The site on this bacterial polymer-forming cytoskeletal protein posed a mixed chemical problem. Its strands offered backbone groups for hydrogen bonding, while their side chains set greasy surfaces beside charged ones, and a minibinder of 63 residues had to accommodate them all. Every structure and every change in binding described here came from computation, not measurement.

Target sequence: MAALLSKIEVHCPECGHAQMESENFLSTVCRSCSFYFKSSLAAGGDKKRVKRAMIMKRELACADCGAVQLVAEEAQSSSCLECGRHLELGHREIRGEHLGNLSLEGELLIGPKGNFGGAKGRAARIVLQGRASGFLVGAEWLRVEGQSKIRSGAKGGQLVVQDGASLESGDLLQFDSGEILGELRCGTARFAGALRVGPQGRIVAEKIYFGNLTVETGGRVACFGETHPSVIEAEAEAGRSPEKMRDAVSIRAETN

Starting binder: MSSAYDEFIKAFFEFAQEMSQEGVDVGFTIERDEDGPEIYIIGVENPEEFARRFEEYLKERKR

Predicted starting complex, target first:
């Protein structure tokens, strides 16, 4: 009797791409990023990478007690040296479809073809280049670097939309602060503190709340009250119509 | 820094929200150039009256 080869799902240790391999494969090449790896590395047991990771360290503050300690940069978990709390330290990268929730103390990268499909994705730091169906929490910050969409909203420390990037959000955005160097389209956005719109920055929203708003030379902010996307589309048309712009009243601050 | 301009913009948002609570929805666009912020009022029935009331609001706010 000949045994048939079964296929197993393996994840690229470099980019996280999932691909099918024979259950007894010795080595393969990631079909997404071309990283060559052995089967021991796919199982998360690469001892060569563990040795190299133990040379590189980073600072981490404990979520419970605030104690700062050094951990290996590639460590997936640790324990707080002061209070003993288990620390989830993983870095995750999504290059395609991801189902299910995520919670990390490290960085989450949603690549340009990435789609976070879980109900909630939480990390200390989020780099968003692709899309999210669920709610995102970037506890320290969320930085948009691509042409991105979030269906269910987001919250966290700082929202950054980089120059050349765009974010479209269908629900509430709630952050401590914001820096809009690219394009932001949303319904309601709340910034507890500073909101800054850079020279290339554009905001189109129904409502924006802030502690302090700075619009740099070249920046633009458009607001349309209690509207949803259909009114935003009508405003974009009105704002591009020469007749309607000619009829607009404008106001400037008095100067002394 | 340019806090006077920032306060002008903040005052406009406060006024627009107060007017929205009174049932007057306003659409607007803020553009910043070298002479400071300029606010275009688009989505209200009488933009000139809205602008005039905002100027009155600014005087009261300085107190």
């Amino acid at each position: 009797m000949a045994a048939l080869l079964s296929k197993i799902e393996v994840h690229c240790p470099e980019c996280g791409h999932a691909q099918m391999e024979s259950e007894n494969f010795l080595s393969t090449v990631c079909r997404s990023c071309s990283f060559y790896f052995k089967s021991s590395l796919a199982a998360g047991g690469d001892k060569k990478r563990v040795k190299r990771a133990m040379i590189m360290k980073r600072e981490l503050a404990c979520a419970d007690c605030g104690a700062v300690q050094l951990v290996a940069e590639e460590a997936q978990s640790s324990s707080c040296l002061e209070c003993g709390r288990h620390l989830e330290l993983g870095h995750r990268e999504i290059r395609g479809e991801h189902l299910g929730n995520l919670s990390l103390e490290g960085e989450l990268l949603i690549g340009p073809k990435g789609n976070f499909g879980g109900a909630k994705g939480r990390a200390a730091r989020i780099v968003l280049q692709g899309r999210a169906s669920g709610f995102l929490v970037g506890a320290e910050w969320l930085r948009v670097e691509g042409q991105s969409k979030i269906r269910s909203g987001a919250k966290g420390g700082q929202l950054v939309v980089q120059d050349g990037a765009s974010l479209e959000s269908g629900d509430l955005l709630q952050f401590d602060s914001g820096e809009i160097l690219g394009e932001l389209r949303c319904g309601t956005a709340r910034f507890a503190g500073a909101l800054r719109v850079g020279p290339q920055g554009r905001i189109v929203a129904e409502k924006i709340y802030f502690g302090n708003l700075t619009v740099e030379t070249g920046g633009r902010v458009a607001c349309f009250g209690e509207t949803h996307p259909s009114v935003i589309e009508a405003e974009a048309e009105a704002g591009r119509s020469p007749e309607k712009m000619r009829d607009a009243v404008s106001i400037r601050a008095e100067t002394n | 820094m340019s806090s006077a301009y920032d306060e002008f913009i903040k005052a406009f948002f406060e006024f627009a929200q107060e007017m929205s609570q009174e049932g007057v929805d306003v659409g607007f666009t803020i553009e910043r150039d070298e002479d400071g912020p300029e606010i275009y009022i688009i989505g209200v029935e009488n933009p000139e009256e809205f602008a005039r009331r905002f100027e009155e609001y600014l005087k009261e706010r300085k107190r």

Residues numbered above 200 belong to the target, and all others to the binder.

The first candidate carried R32Q. In the binder's first strand, Arg32 lay against the target's Val215, Glu216 and Thr217, hydrogen-bonded to the Val215 backbone, and paired its own backbone with Gly218 and Gly219. Following R32Q, the binder was predicted to hold the target more tightly, and it became the running best. Gln32 lost the bond to Val215 but kept the rest, so an uncharged side chain may have suited this spot better.

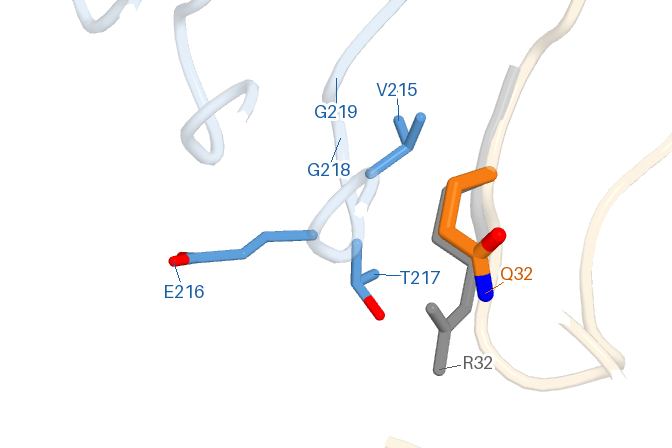
R32Q beside target residues Val215 to Gly219, with the old side chain gray, the new one orange and the target's residues blue. Each close-up shows one of several predicted models, with close polar atoms joined by dashes; a bond that most other predictions lack is treated as absent in the text.

Next came F8E, in the first helix, where Phe8 rested against Ile251, Arg252 and Ala253. The edit badly hurt predicted binding. No reliable pose emerged, probably because a carboxylate was a poor substitute for a ring covering largely nonpolar surface.

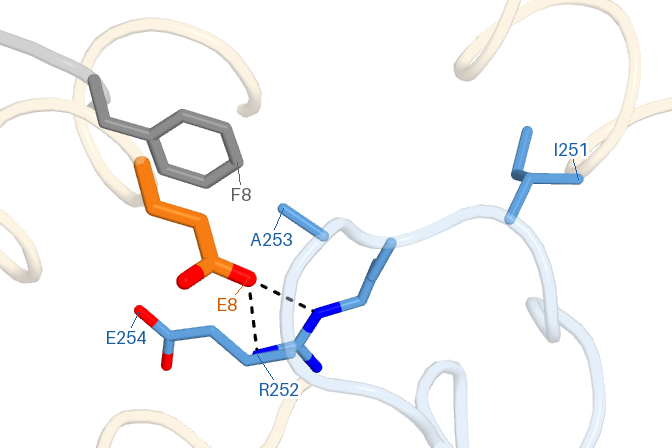
F8E near the target's Ile251, Arg252, Ala253 and Glu254.

I41T altered the second strand, where Ile41 paired its backbone with Val249 and touched Ile251. The computed verdict was strongly destabilizing for binding, and the binder could not be placed with confidence. Threonine suits strands, so its smaller, more polar side chain was the likelier problem beside Ile251.

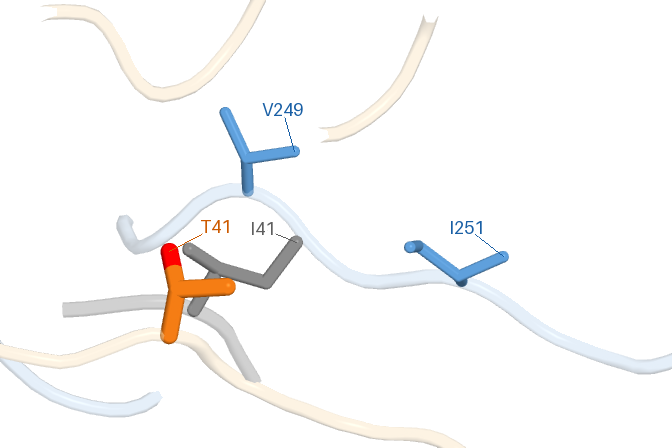
I41T laid onto the earlier design's pose, with the target's Val249 and Ile251.

I30G and A51I arrived together. Ile30 made a backbone hydrogen bond with Val221, and Ala51, in the second helix, touched Ile251. Compared with the running best, the pair produced far looser predicted binding and an uncertain pose. Glycine may have loosened the strand, or isoleucine may have crowded Ile251, but neither was tested alone.

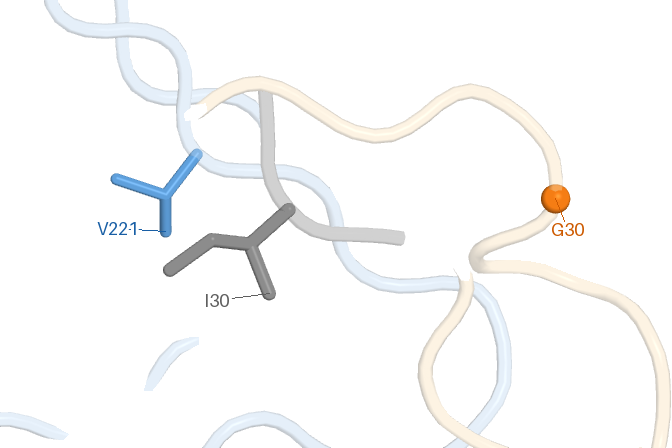
I30G laid onto the earlier design's pose, with the target's Val221.

Another candidate combined D25R and F28V. Asp25, in a loop, touched Thr227, while Phe28 lay against Cys223 and paired with its backbone. This variant behaved as a severely compromised binder in the model, with no dependable pose. Either the charge reversal or the loss of the ring could have been responsible.

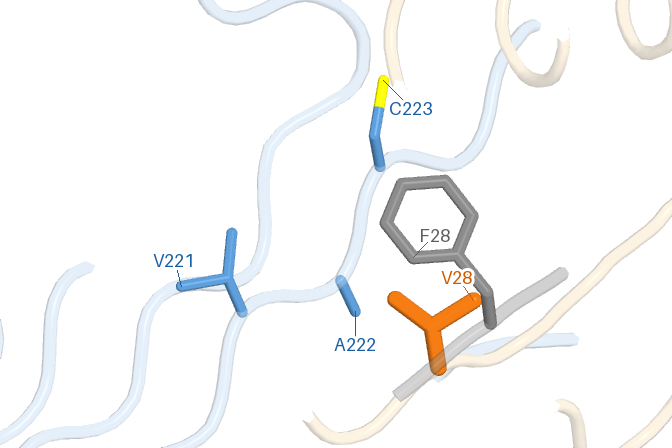
F28V near the target's Val221, Ala222 and Cys223.

E48P replaced a glutamate that touched Val249 from the second helix. Following this edit, the binder was expected to bind about as tightly as the running best, which stayed in place. Pro48 still touched Val249, suggesting that the contact needed no charge.

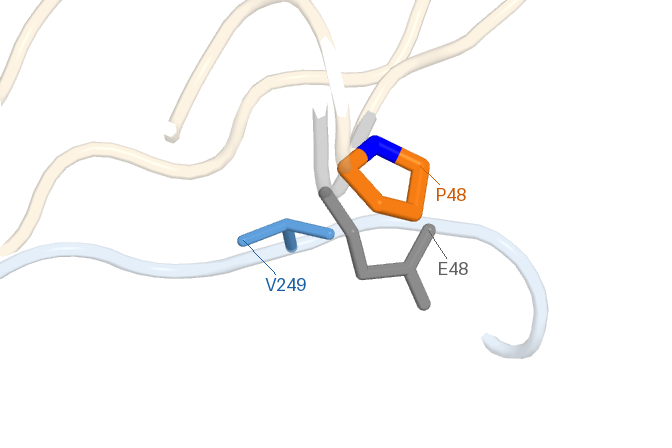
E48P beside the target's Val249.

D33S concerned a loop aspartate that formed a salt bridge with Arg252. The edit did great harm to predicted binding and left the pose unresolved. A short, neutral serine presumably could not replace the pairing of opposite charges.

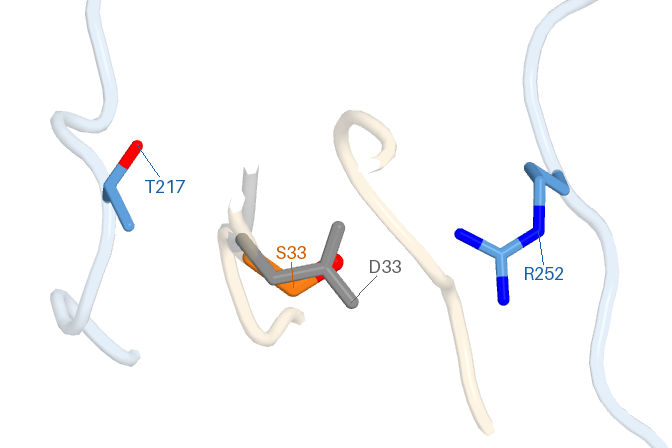
D33S with the target's Thr217 and Arg252.

I41L and F54L changed residues that both touched Ile251, with Ile41 also bonding to the Val249 backbone. The modelled verdict was heavily destabilizing for binding, and no trustworthy pose was found. Both replacements were hydrophobic, so shape or size probably mattered around Ile251, although the blame could not be assigned to either edit.

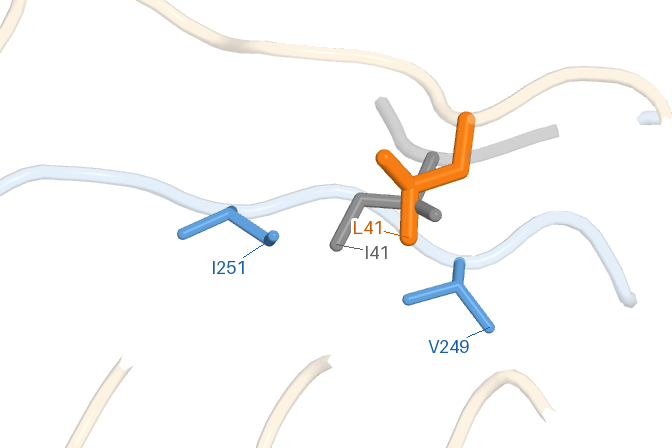
I41L near the target's Val249 and Ile251.

E38R reversed a charge in the second strand. Glu38 hydrogen-bonded to Ser250 and formed a salt bridge with Arg252, lying against both. Relative to the running best, the edit produced much looser computed binding, without a settled pose. An attraction to Arg252 had probably become a repulsion.

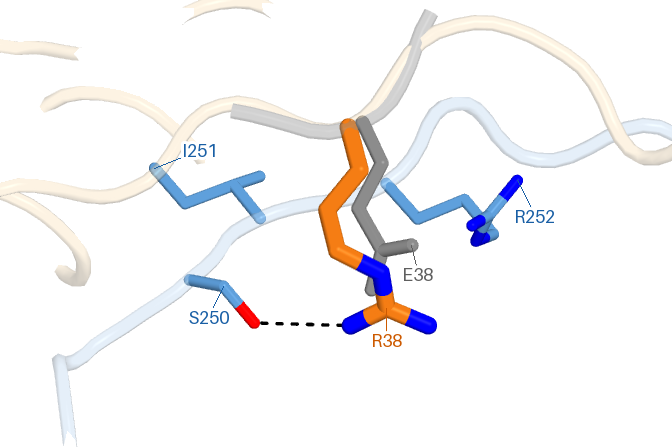
E38R facing the target's Ser250, Ile251 and Arg252.

A4D and E34N came as a pair. Ala4, in the first helix, had no steady target contact, and the loop residue Glu34 only grazed Thr217. In the prediction, the variant behaved much like the running best and was not kept. Asp4 and Asn34 remained just as peripheral, and a new backbone hydrogen bond between Asp35 and Arg252 brought no evident gain.

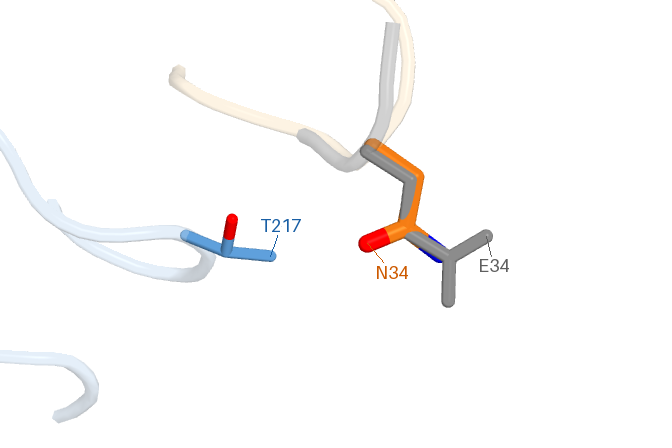
E34N near the target's Thr217.

Q17R lengthened a side chain in the first helix that had only brushed Tyr209. Following Q17R, predicted binding stayed about level, and the edit was dropped. Arg17 did settle against Tyr209, as arginines often do with aromatic rings, but the added contact apparently contributed little.

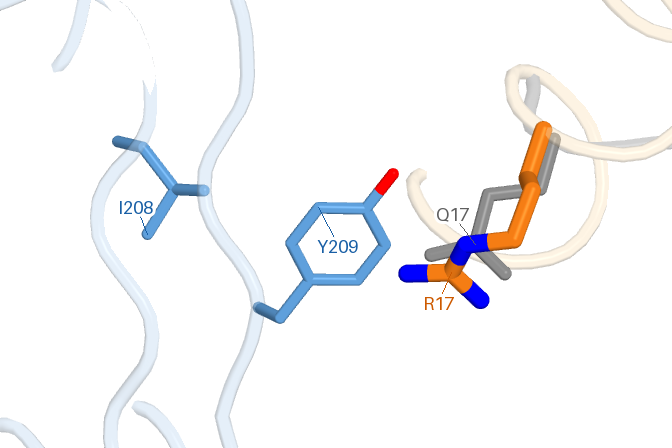
Q17R beside the target's Ile208 and Tyr209.

G27D added a side chain to the first strand, where Gly27 had made only glancing contact with Cys223, Phe224 and His228. The edit helped predicted binding greatly, and this candidate became the running best. Asp27 lay against Phe224 and hydrogen-bonded to the Gly225 backbone. It probably extended the grip along the target's strand, and replacing a flexible glycine may also have steadied the binder.

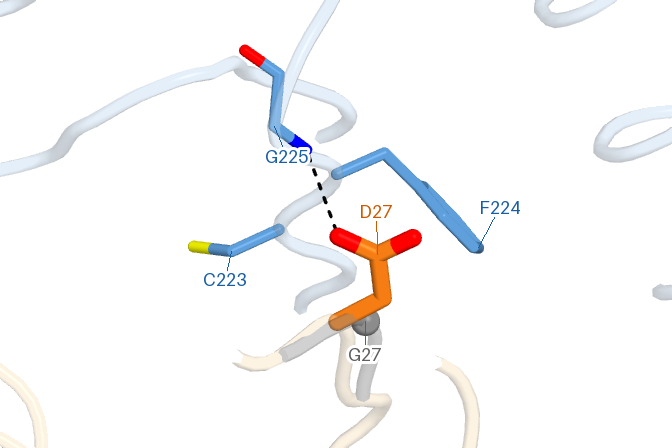
G27D with the target's Cys223, Phe224 and Gly225.

E55R reversed a charge in the second helix, where Glu55 scarcely reached Ile251. The computed verdict was neutral for binding, so the running best stood. Arg55 merely skimmed Ser250 and Ile251, probably too lightly for its charge to matter, while elsewhere Tyr40 gained contact with Met245.

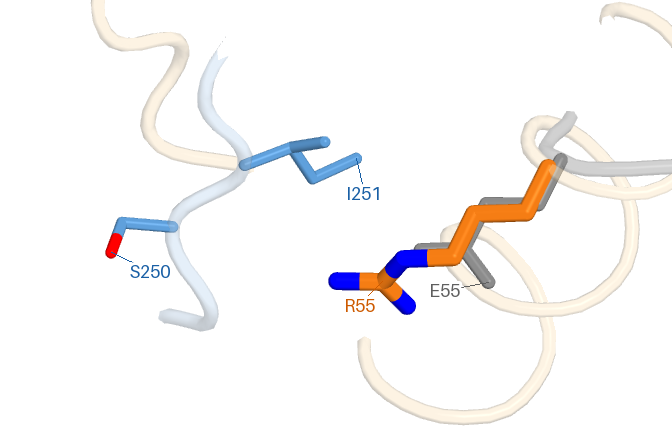
E55R near the target's Ser250 and Ile251.

F28W enlarged the ring of Phe28, the residue that touched Cys223 and paired with its backbone. Compared with the running best, it produced far looser modelled binding and no credible pose. Tryptophan may have been too bulky. Together with the earlier candidate containing valine, this hinted at a space fitted to phenylalanine.

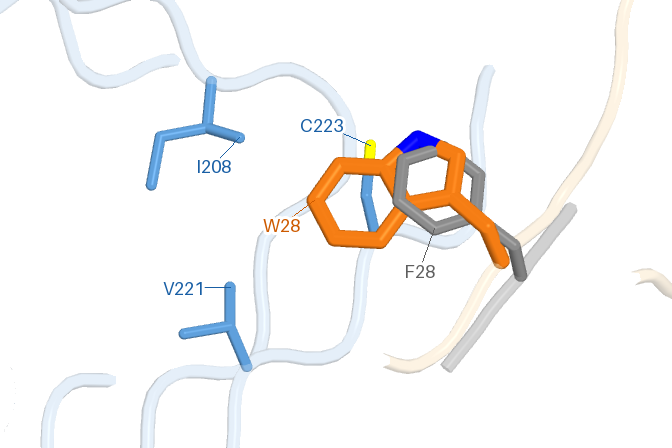
F28W near the target's Ile208, Val221 and Cys223.

D35E lengthened a loop residue that lightly touched Arg252 and Thr255. The variant was predicted to behave as an equivalent binder and was set aside. Glu35 still only grazed Arg252, and Tyr40 again picked up Met245. The extra reach seemed to offer no new pairing of charges.

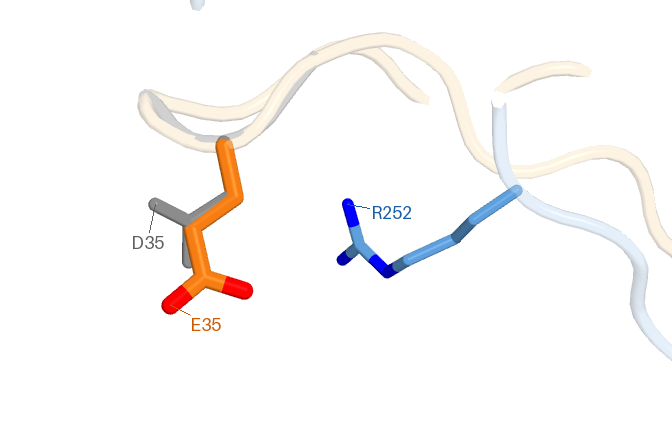
D35E near the target's Arg252.

Q32M was then combined with E55R. Gln32 lay along Val215, Glu216 and Thr217 and paired its backbone with Gly218 and Gly219, while Glu55 sat at the fringe of Ile251. Following these edits, the binder was predicted to bind more tightly, and both entered the running best. Met32 kept the glutamine's contacts, Arg55 brushed Ile251, Arg252 and Glu254, and Glu48 lost touch with Val249. Because E55R alone had been neutral, Q32M was the likelier source of the gain. Methionine, uncharged like glutamine but greasier, may have fitted better against Val215.

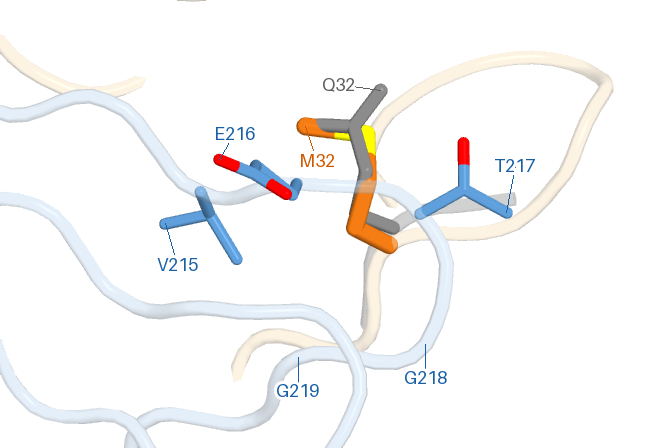
Q32M beside target residues Val215 to Gly219.

D6E and E31H changed the first helix and first strand. Asp6 touched and hydrogen-bonded to Thr214, and Glu31 lay against Arg220 in a salt bridge. The pair made no real difference to predicted binding and was not retained. Glu6 preserved the Thr214 contacts, while His31 stayed against Arg220 but traded the salt bridge for a hydrogen bond to Glu235. Ile9 and Phe13 lost contact with Leu213, so gains and losses may have cancelled.

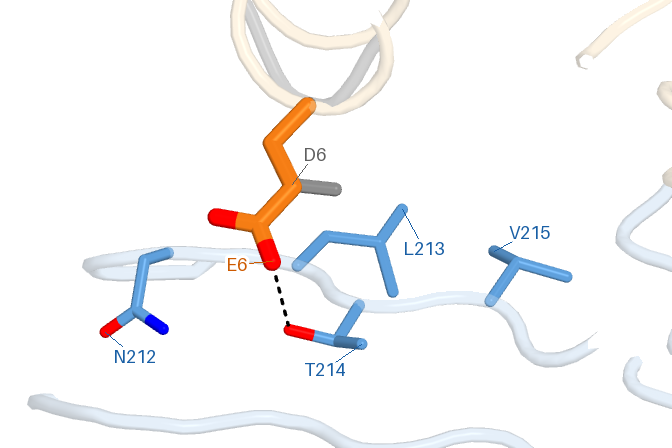
D6E near the target's Asn212, Leu213, Thr214 and Val215.

The best design overall carried G27D, R32M and E55R. It was predicted to bind far better than the starting binder, with a confidently modelled interface.

Final binder: MSSAYDEFIKAFFEFAQEMSQEGVDVDFTIEMDEDGPEIYIIGVENPEEFARRFREYLKERKR

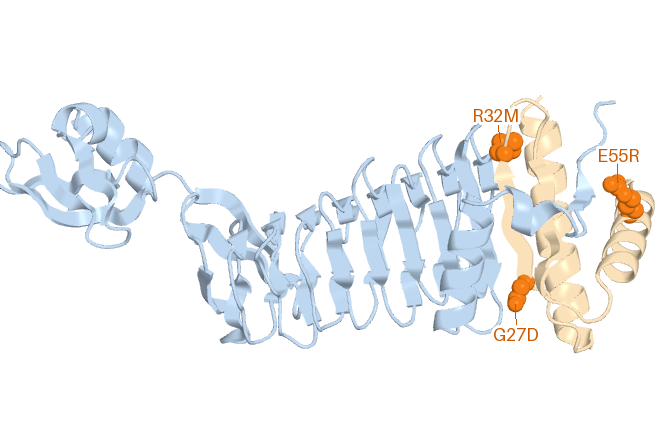
The whole final complex, with the target pale blue, the binder pale orange and the side chains that differ from the start shown as orange spheres.

For this target, the predictions favored a binder that paired backbones along both stretches of the site: positions 28, 30 and 32 with Cys223, Val221, Gly218 and Gly219, and positions 39 and 41 with Ile251 and Val249. They favored phenylalanine at 28 and a nonpolar cluster of Phe8, Ile41, Ala51 and Phe54 around Ile251, although the last two were only changed alongside other edits. Arg252 called for acidic partners at 33 and 38. The gains came with aspartate at 27, reaching Phe224 and Gly225, and an uncharged side chain at 32, preferably methionine.

The predictions argued against polar replacements around Ile251, resizing Phe28, and removing or reversing the charges that bridged to Arg252. Positions 4, 17, 34, 35, 48 and 55 tolerated the edits tried but offered no clear gain in predicted binding.